User: How can a small helical binder cover a site where aromatic and aliphatic side chains lie among polar and charged loops? The target is an acetyltransferase from the Terrabacteria group, and the binder is a 66-residue minibinder.

Target sequence: MTEKEKMLSGQLYSSMDKELFRERNYAKKLCYEFNKTNPLRYSRRNKILQKLFRTNKSCHIEPQFYCDYGYNIIFGENFYANHGCIVLDVNTVKIGDNVLLGPCVQICTASHPLDSDKRNTGLEYGLPIEIGNNVWIGAGAVILAGVKIGNNSIIGAGSIVAKDIPSNVLALGNPCRIVRELK

Starting binder: GSSSRSEEADKRLQRYLERAMQIFREIMQFAKQNGGDDDEEDERALAEFRQMMTEAEAEMIAALAS

Folding the sequences together gives this model.
Amino acid sequence: MTEKEKMLSGQLYSSMDKELFRERNYAKKLCYEFNKTNPLRYSRRNKILQKLFRTNKSCHIEPQFYCDYGYNIIFGENFYANHGCIVLDVNTVKIGDNVLLGPCVQICTASHPLDSDKRNTGLEYGLPIEIGNNVWIGAGAVILAGVKIGNNSIIGAGSIVAKDIPSNVLALGNPCRIVRELK
Amino acid sequence: GSSSRSEEADKRLQRYLERAMQIFREIMQFAKQNGGDDDEEDERALAEFRQMMTEAEAEMIAALAS
């Protein structure tokens, strides 16, 4: 298996692989160009994002924005991300329709082994993240590897989401927990 | 009762989010039709969208207090 195949399958992989290194540098270049472009040039900014995400869909993302690859981020209609969002997409991040990201939201598919000896080998892994339709993720929230967030749920600001969140709930905190069902 | 207070706070939060999404969908539709480079109109609409998101954030804090 190639290192890219290991990465996308959630296995331990080396991020120093030539193909992966080149692909991250390409995404980094596009993020740099996006973040330096006049934010009122919406058409130009959208074209840069379409190239980064390898899609013909439009979205609205406020600068600054960073991601690892771009092509692992898949979103539906009416995607909005406020300033300072980071998406570490070493595995897939699937985002539904009508999703709102508050400022400084971090979506992190990347992780490292808990064992320090394994972690010190430089090996990493990533687990996919899924965000349903009509989800609002509050400012400064962190979504960790492998999390699924159900439709219509609201994640409170500053939350650390380490476990799946069902549909139709208000959830918040560190660790994030269900506060109540939404009607 | 406390469940009535929580339900009212949740309803206010959801109404702000619904309004914000309505405004945002209009922004996205307008950008498609005009090529997306009408700076002044887009700025005004985005400001309104951001105000609704600010209100939603305030209501989320109120929801925490309940």

Reply: It has to bury the greasy surfaces while leaving polar groups a partner or access to water. The starting binder lays two helices and their connecting loop across the site. All structures and outcomes here are computed, and none has been tested experimentally.

User: What does R25K do in the first trial?

Reply: The modelled interface improves, and this variant becomes the current lead. In the binder's first helix, Lys25 rests against target Asn78, as arginine does. Binder Glu43 gains contact with target Tyr42, while binder Ser6 loses target Arg180. These shifts do not clearly explain the gain.

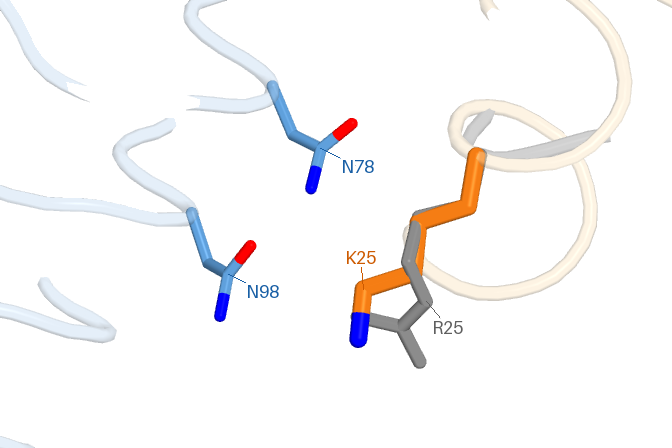
R25K near target Asn78 and Asn98, with the old side chain gray, the new one orange and target residues blue. Each close-up shows one of several predicted models, with close polar atoms joined by dashes; only those that persist from model to model count as bonds in the text.

User: And F24R, next door?

Reply: The modelled interface deteriorates sharply. Binder Phe24 nestles among target His60, Asn78, Phe79 and Tyr80, whereas the arginine variant cannot be placed reliably. Replacing a nonpolar ring with a flexible, charged chain probably spoils that fit.

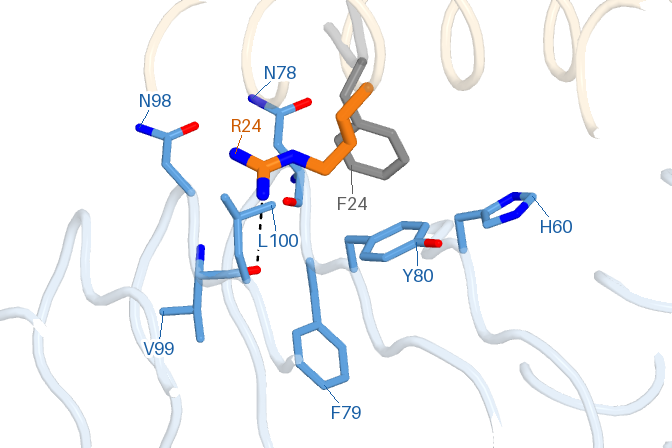
F24R with target His60, Asn78, Phe79 and Tyr80 among the surrounding residues.

User: What about A56V in the second helix?

Reply: It makes the modelled interface deteriorate greatly. Binder Ala56 lies against target Trp136, and with valine no dependable arrangement emerges. Valine branches right beside the backbone, which may suit this helical position poorly.

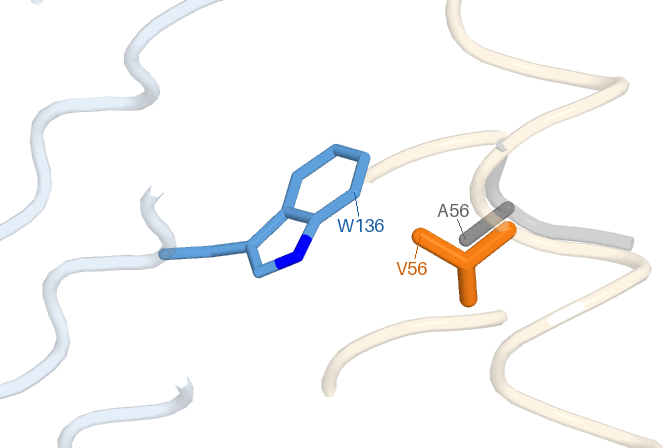
A56V beside target Trp136.

User: How does the charge reversal K32E fare?

Reply: The modelled interface is essentially unchanged, so the substitution is not kept. Binder Lys32, in the first helix, only grazes target Glu77, and glutamate finds no consistent partner. Binder Glu43 also loses target Tyr42, at no evident cost.

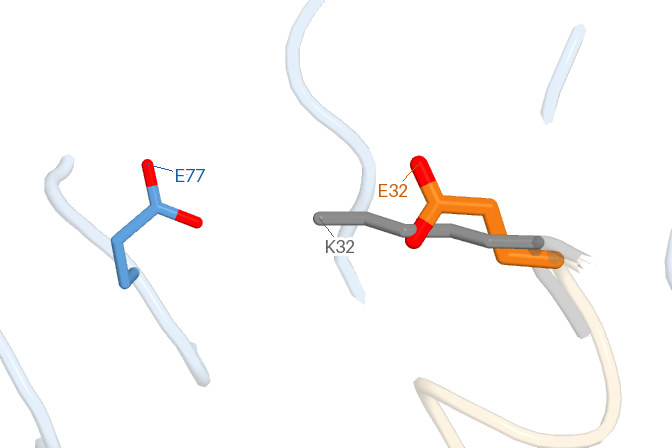
K32E beside target Glu77.

User: What happens with L13M?

Reply: The modelled interface improves, and L13M joins R25K in the current lead. Met13, in the binder's first helix, covers target Trp136 and Ile154 just as leucine does, while binder Glu43 loses contact with target Tyr42. The unbranched, flexible methionine may settle better onto the same hydrophobic surface.

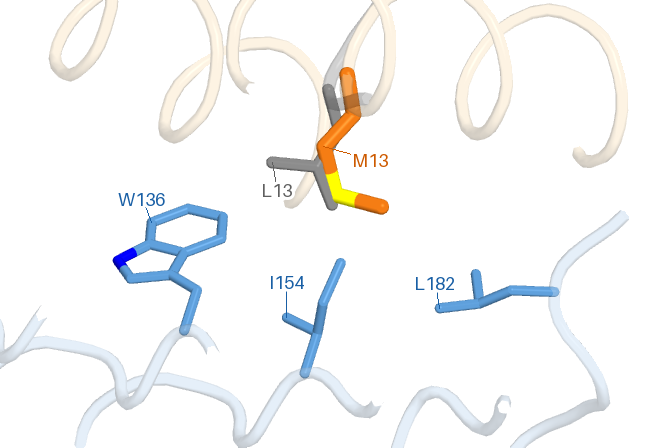
L13M with target Trp136, Ile154 and Leu182.

User: And K32R, which keeps the positive charge?

Reply: The modelled interface holds steady, and lysine stays. In the current lead, binder Lys32 forms a salt bridge with target Glu77, which arginine merely brushes. That pairing seems to contribute little.

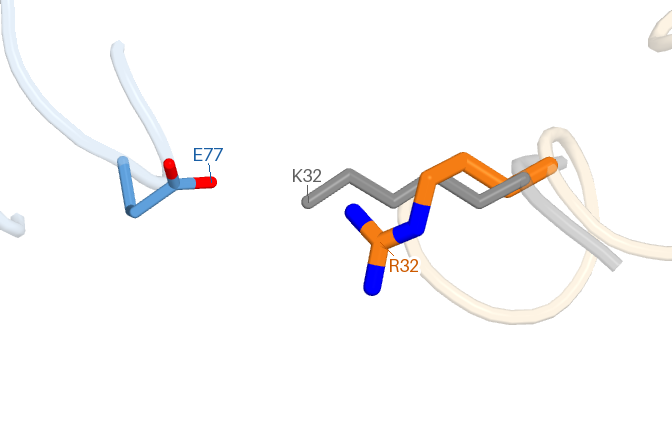
K32R beside target Glu77.

User: What does adding a hydroxyl through F24Y do?

Reply: The modelled interface deteriorates severely. The fit of binder Phe24 against target His60, Asn78, Phe79 and Tyr80 gives way to an uncertain placement of the binder. Together with the arginine result, this suggests a niche with little tolerance for extra length or polarity, even on an aromatic ring.

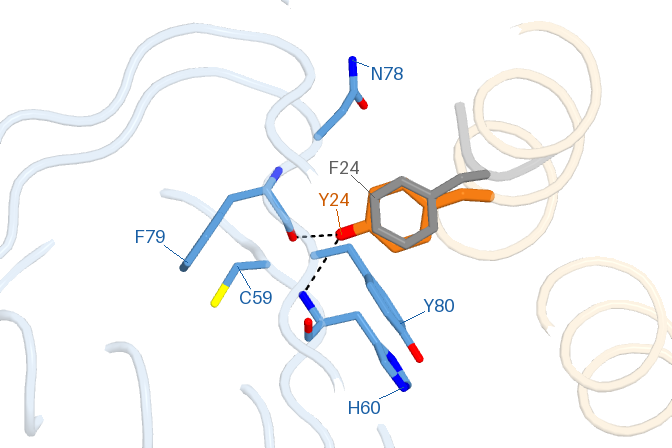
F24Y with target Cys59, His60, Asn78, Phe79 and Tyr80.

User: How about L64Q, near the binder's C-terminus?

Reply: It leaves the modelled interface much as it is, and is not adopted. Binder Gln64 leans on target Leu172 as leucine does, so this contact apparently does not require a fully hydrophobic side chain.

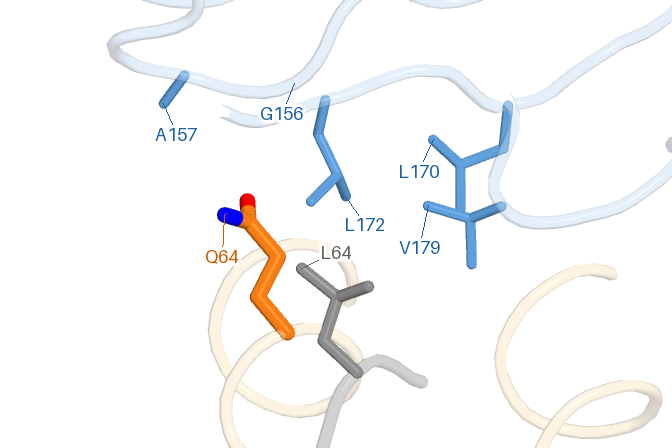
L64Q with target Gly156, Ala157, Leu170, Leu172 and Val179.

User: What comes of G35S in the connecting loop?

Reply: The modelled interface deteriorates markedly. Binder Gly35 only skims target Ser43, yet the serine variant has no trustworthy placement. So light a contact does not explain the loss. Glycine may allow a backbone turn that serine makes less readily.

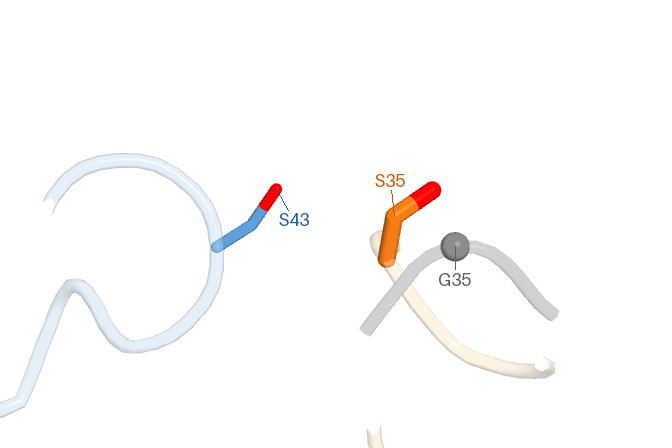
G35S laid onto the earlier design's pose, beside target Ser43.

User: And the neutral substitution K32N?

Reply: There is no appreciable change in the modelled interface, and the current lead stands. Binder Asn32 trades lysine's salt bridge with target Glu77 for a hydrogen bond to target Ser58. The two may be comparable, or neither may matter much.

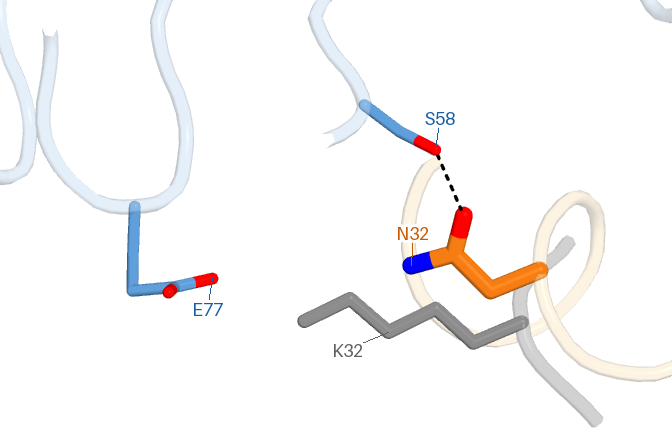
K32N with target Ser58 and Glu77.

User: What if D39N removes a charge from the loop?

Reply: The modelled interface stays level, so aspartate remains. Binder Asp39 lightly touches target Leu40 and Tyr42, and asparagine retains only the glancing contact with the tyrosine. This charge appears dispensable.

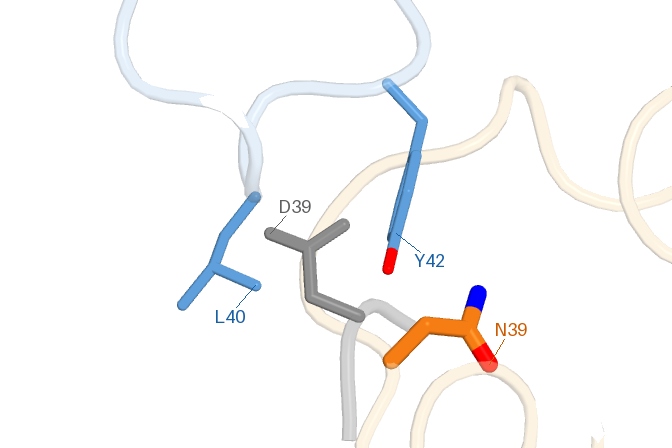
D39N with target Leu40 and Tyr42.

User: How does A63L turn out?

Reply: The modelled interface is about the same, and alanine is retained. Near the end of the second helix, binder Ala63 grazes target Arg180, and leucine also brushes target Leu170. Binder Glu7 gains a salt bridge to target Lys183, but these additions bring no net benefit.

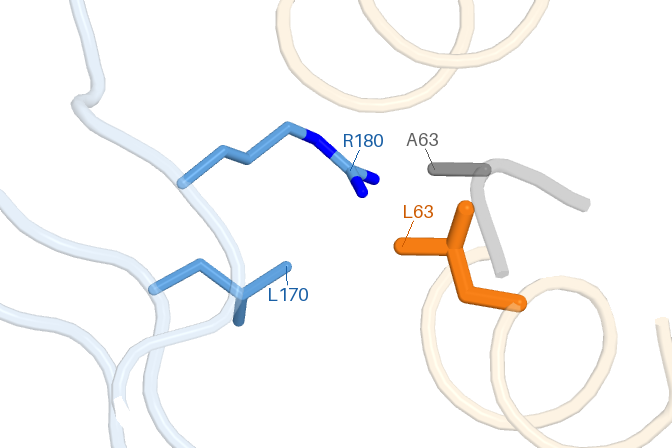
A63L with target Leu170 and Arg180.

User: What about L17F in the first helix?

Reply: Here the modelled interface deteriorates steeply. Binder Leu17 sits against target Trp136 and Ile154. Phenylalanine keeps the tryptophan but exchanges the isoleucine for target Leu100 and Asn134. The larger, rigid ring may fit this patch poorly despite reaching new neighbours.

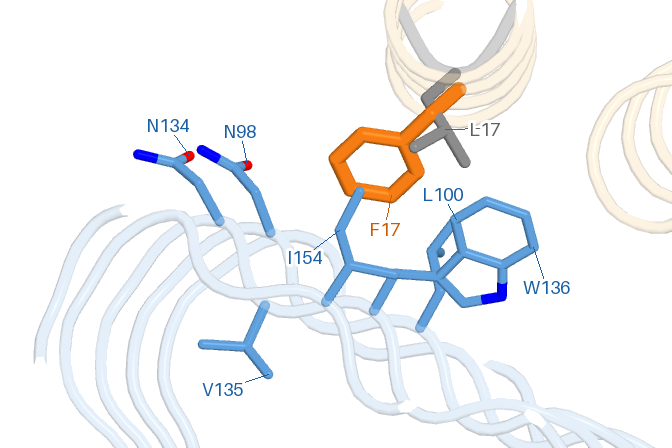
L17F with target Leu100, Asn134, Trp136 and Ile154 among the surrounding residues.

User: What about D42Y in the second helix?

Reply: The modelled interface improves, so the current lead now carries R25K, L13M and D42Y. Binder Tyr42 contacts the target's own Tyr42, as the aspartate does, and binder Glu43 regains contact with that target ring. An aromatic side chain plausibly offers it a broader surface, without the cost of shielding a carboxylate from water.

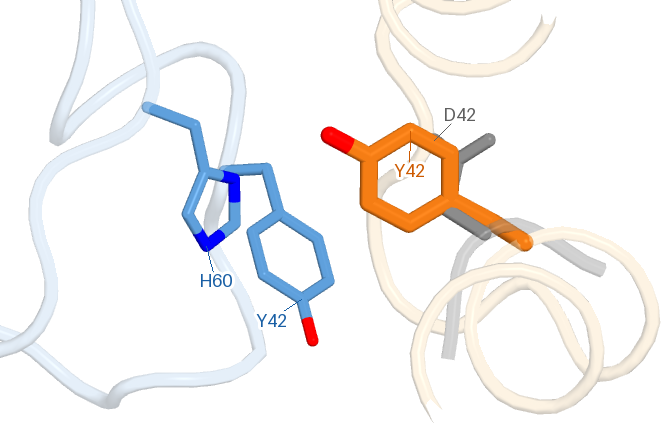
Binder substitution D42Y with target Tyr42 and His60.

User: What does A56L give?

Reply: The modelled interface is effectively unaltered, and the substitution is left behind. Binder Leu56 keeps alanine's contact with target Trp136. Binder Arg50 gains a hydrogen bond to target His83, while binder Glu57 reaches target Pro103 and hydrogen-bonds to target Trp136. In exchange, binder Leu17 loses target Ile154, and backbone hydrogen bonds disappear between binder Asp38 and target Leu40 and between binder Ala63 and target Arg180. Since leucine is tolerated, valine's problem is more likely its branching than its size, although the two trials start from different leads.

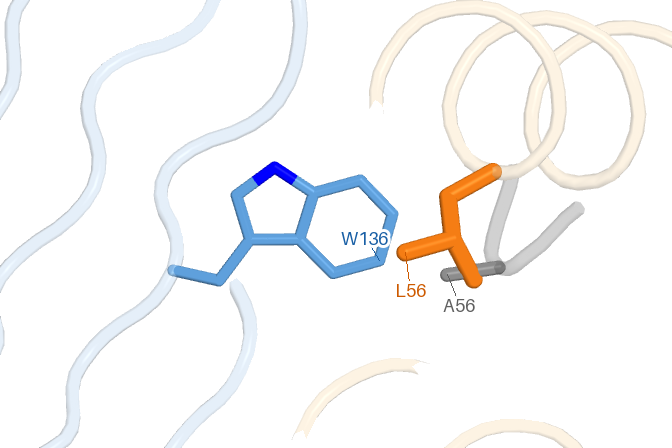
A56L beside target Trp136.

User: And R50K?

Reply: It makes no real difference to the modelled interface, so arginine stays. Either side chain at this position in the binder's second helix forms a salt bridge with target Glu62, suggesting that either positive group serves.

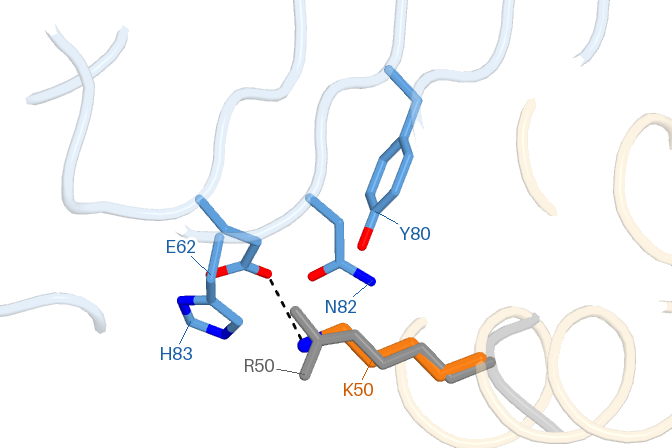
R50K with target Glu62, Tyr80, Asn82 and His83.

User: How does L64Q behave now that the current lead includes D42Y?

Reply: Again the modelled interface holds level, and leucine remains. Binder Gln64 keeps target Leu172 and adds target Gly156, while binder Met60 picks up target Gly138 and Ala157. The added contacts give no evident advantage.

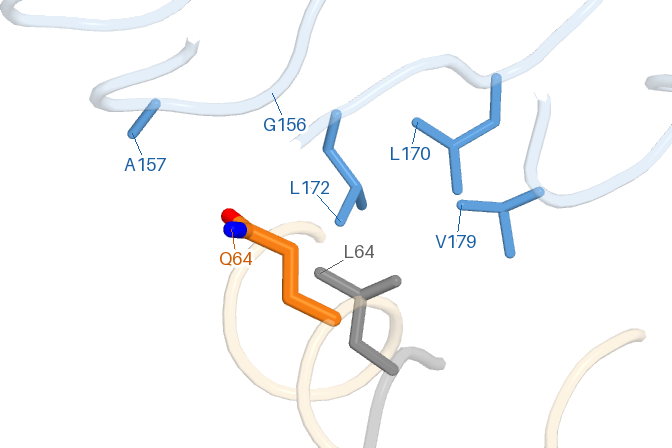
L64Q with target Gly156, Ala157, Leu170, Leu172 and Val179.

User: Which design is best overall?

Reply: It is the one combining R25K, L13M and D42Y. Its modelled interface improves greatly over the start and is predicted with confidence.

Final binder: GSSSRSEEADKRMQRYLERAMQIFKEIMQFAKQNGGDDDEEYERALAEFRQMMTEAEAEMIAALAS

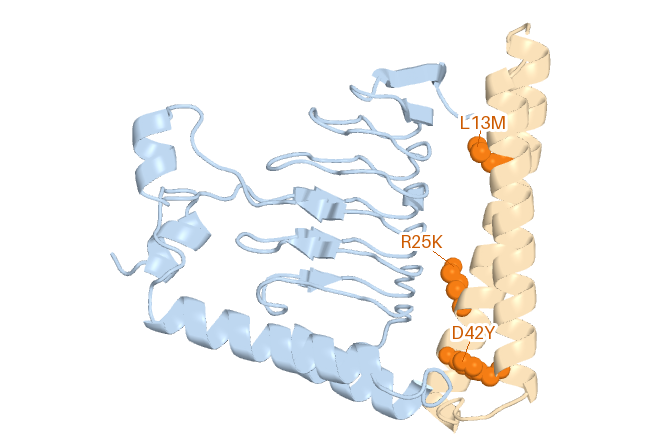
The final complex, with the target pale blue, the binder pale orange and the side chains changed by L13M, R25K and D42Y as orange spheres.

User: What does this target want from a binder?

Reply: The predictions favor a closely fitted hydrophobic face. Binder Phe24 occupies the niche at target His60, Asn78, Phe79 and Tyr80. Binder Met13 and Leu17 cover target Trp136 and Ile154, with methionine preferred over leucine at position 13. Binder Met53, Ala56 and Met60 also meet that tryptophan, and binder Met21 and Phe49 meet target Leu100, though of these only position 56 is varied.

Around this face, the predictions favor lysine over arginine at binder position 25, and tyrosine over aspartate at binder position 42, against target Tyr42. Arginine or lysine at binder position 50 pairs with target Glu62. Binder Asp10 and Asp37 form salt bridges with target Arg180 and Arg41 respectively, though no trial tests their importance. Binder positions 32, 39, 63 and 64 accept the substitutions tried without benefit.

In the binder, the predictions argue against arginine or tyrosine at position 24, phenylalanine at 17, valine at 56 and serine in place of the loop's Gly35. At these positions, even a small change of shape can carry a large predicted cost.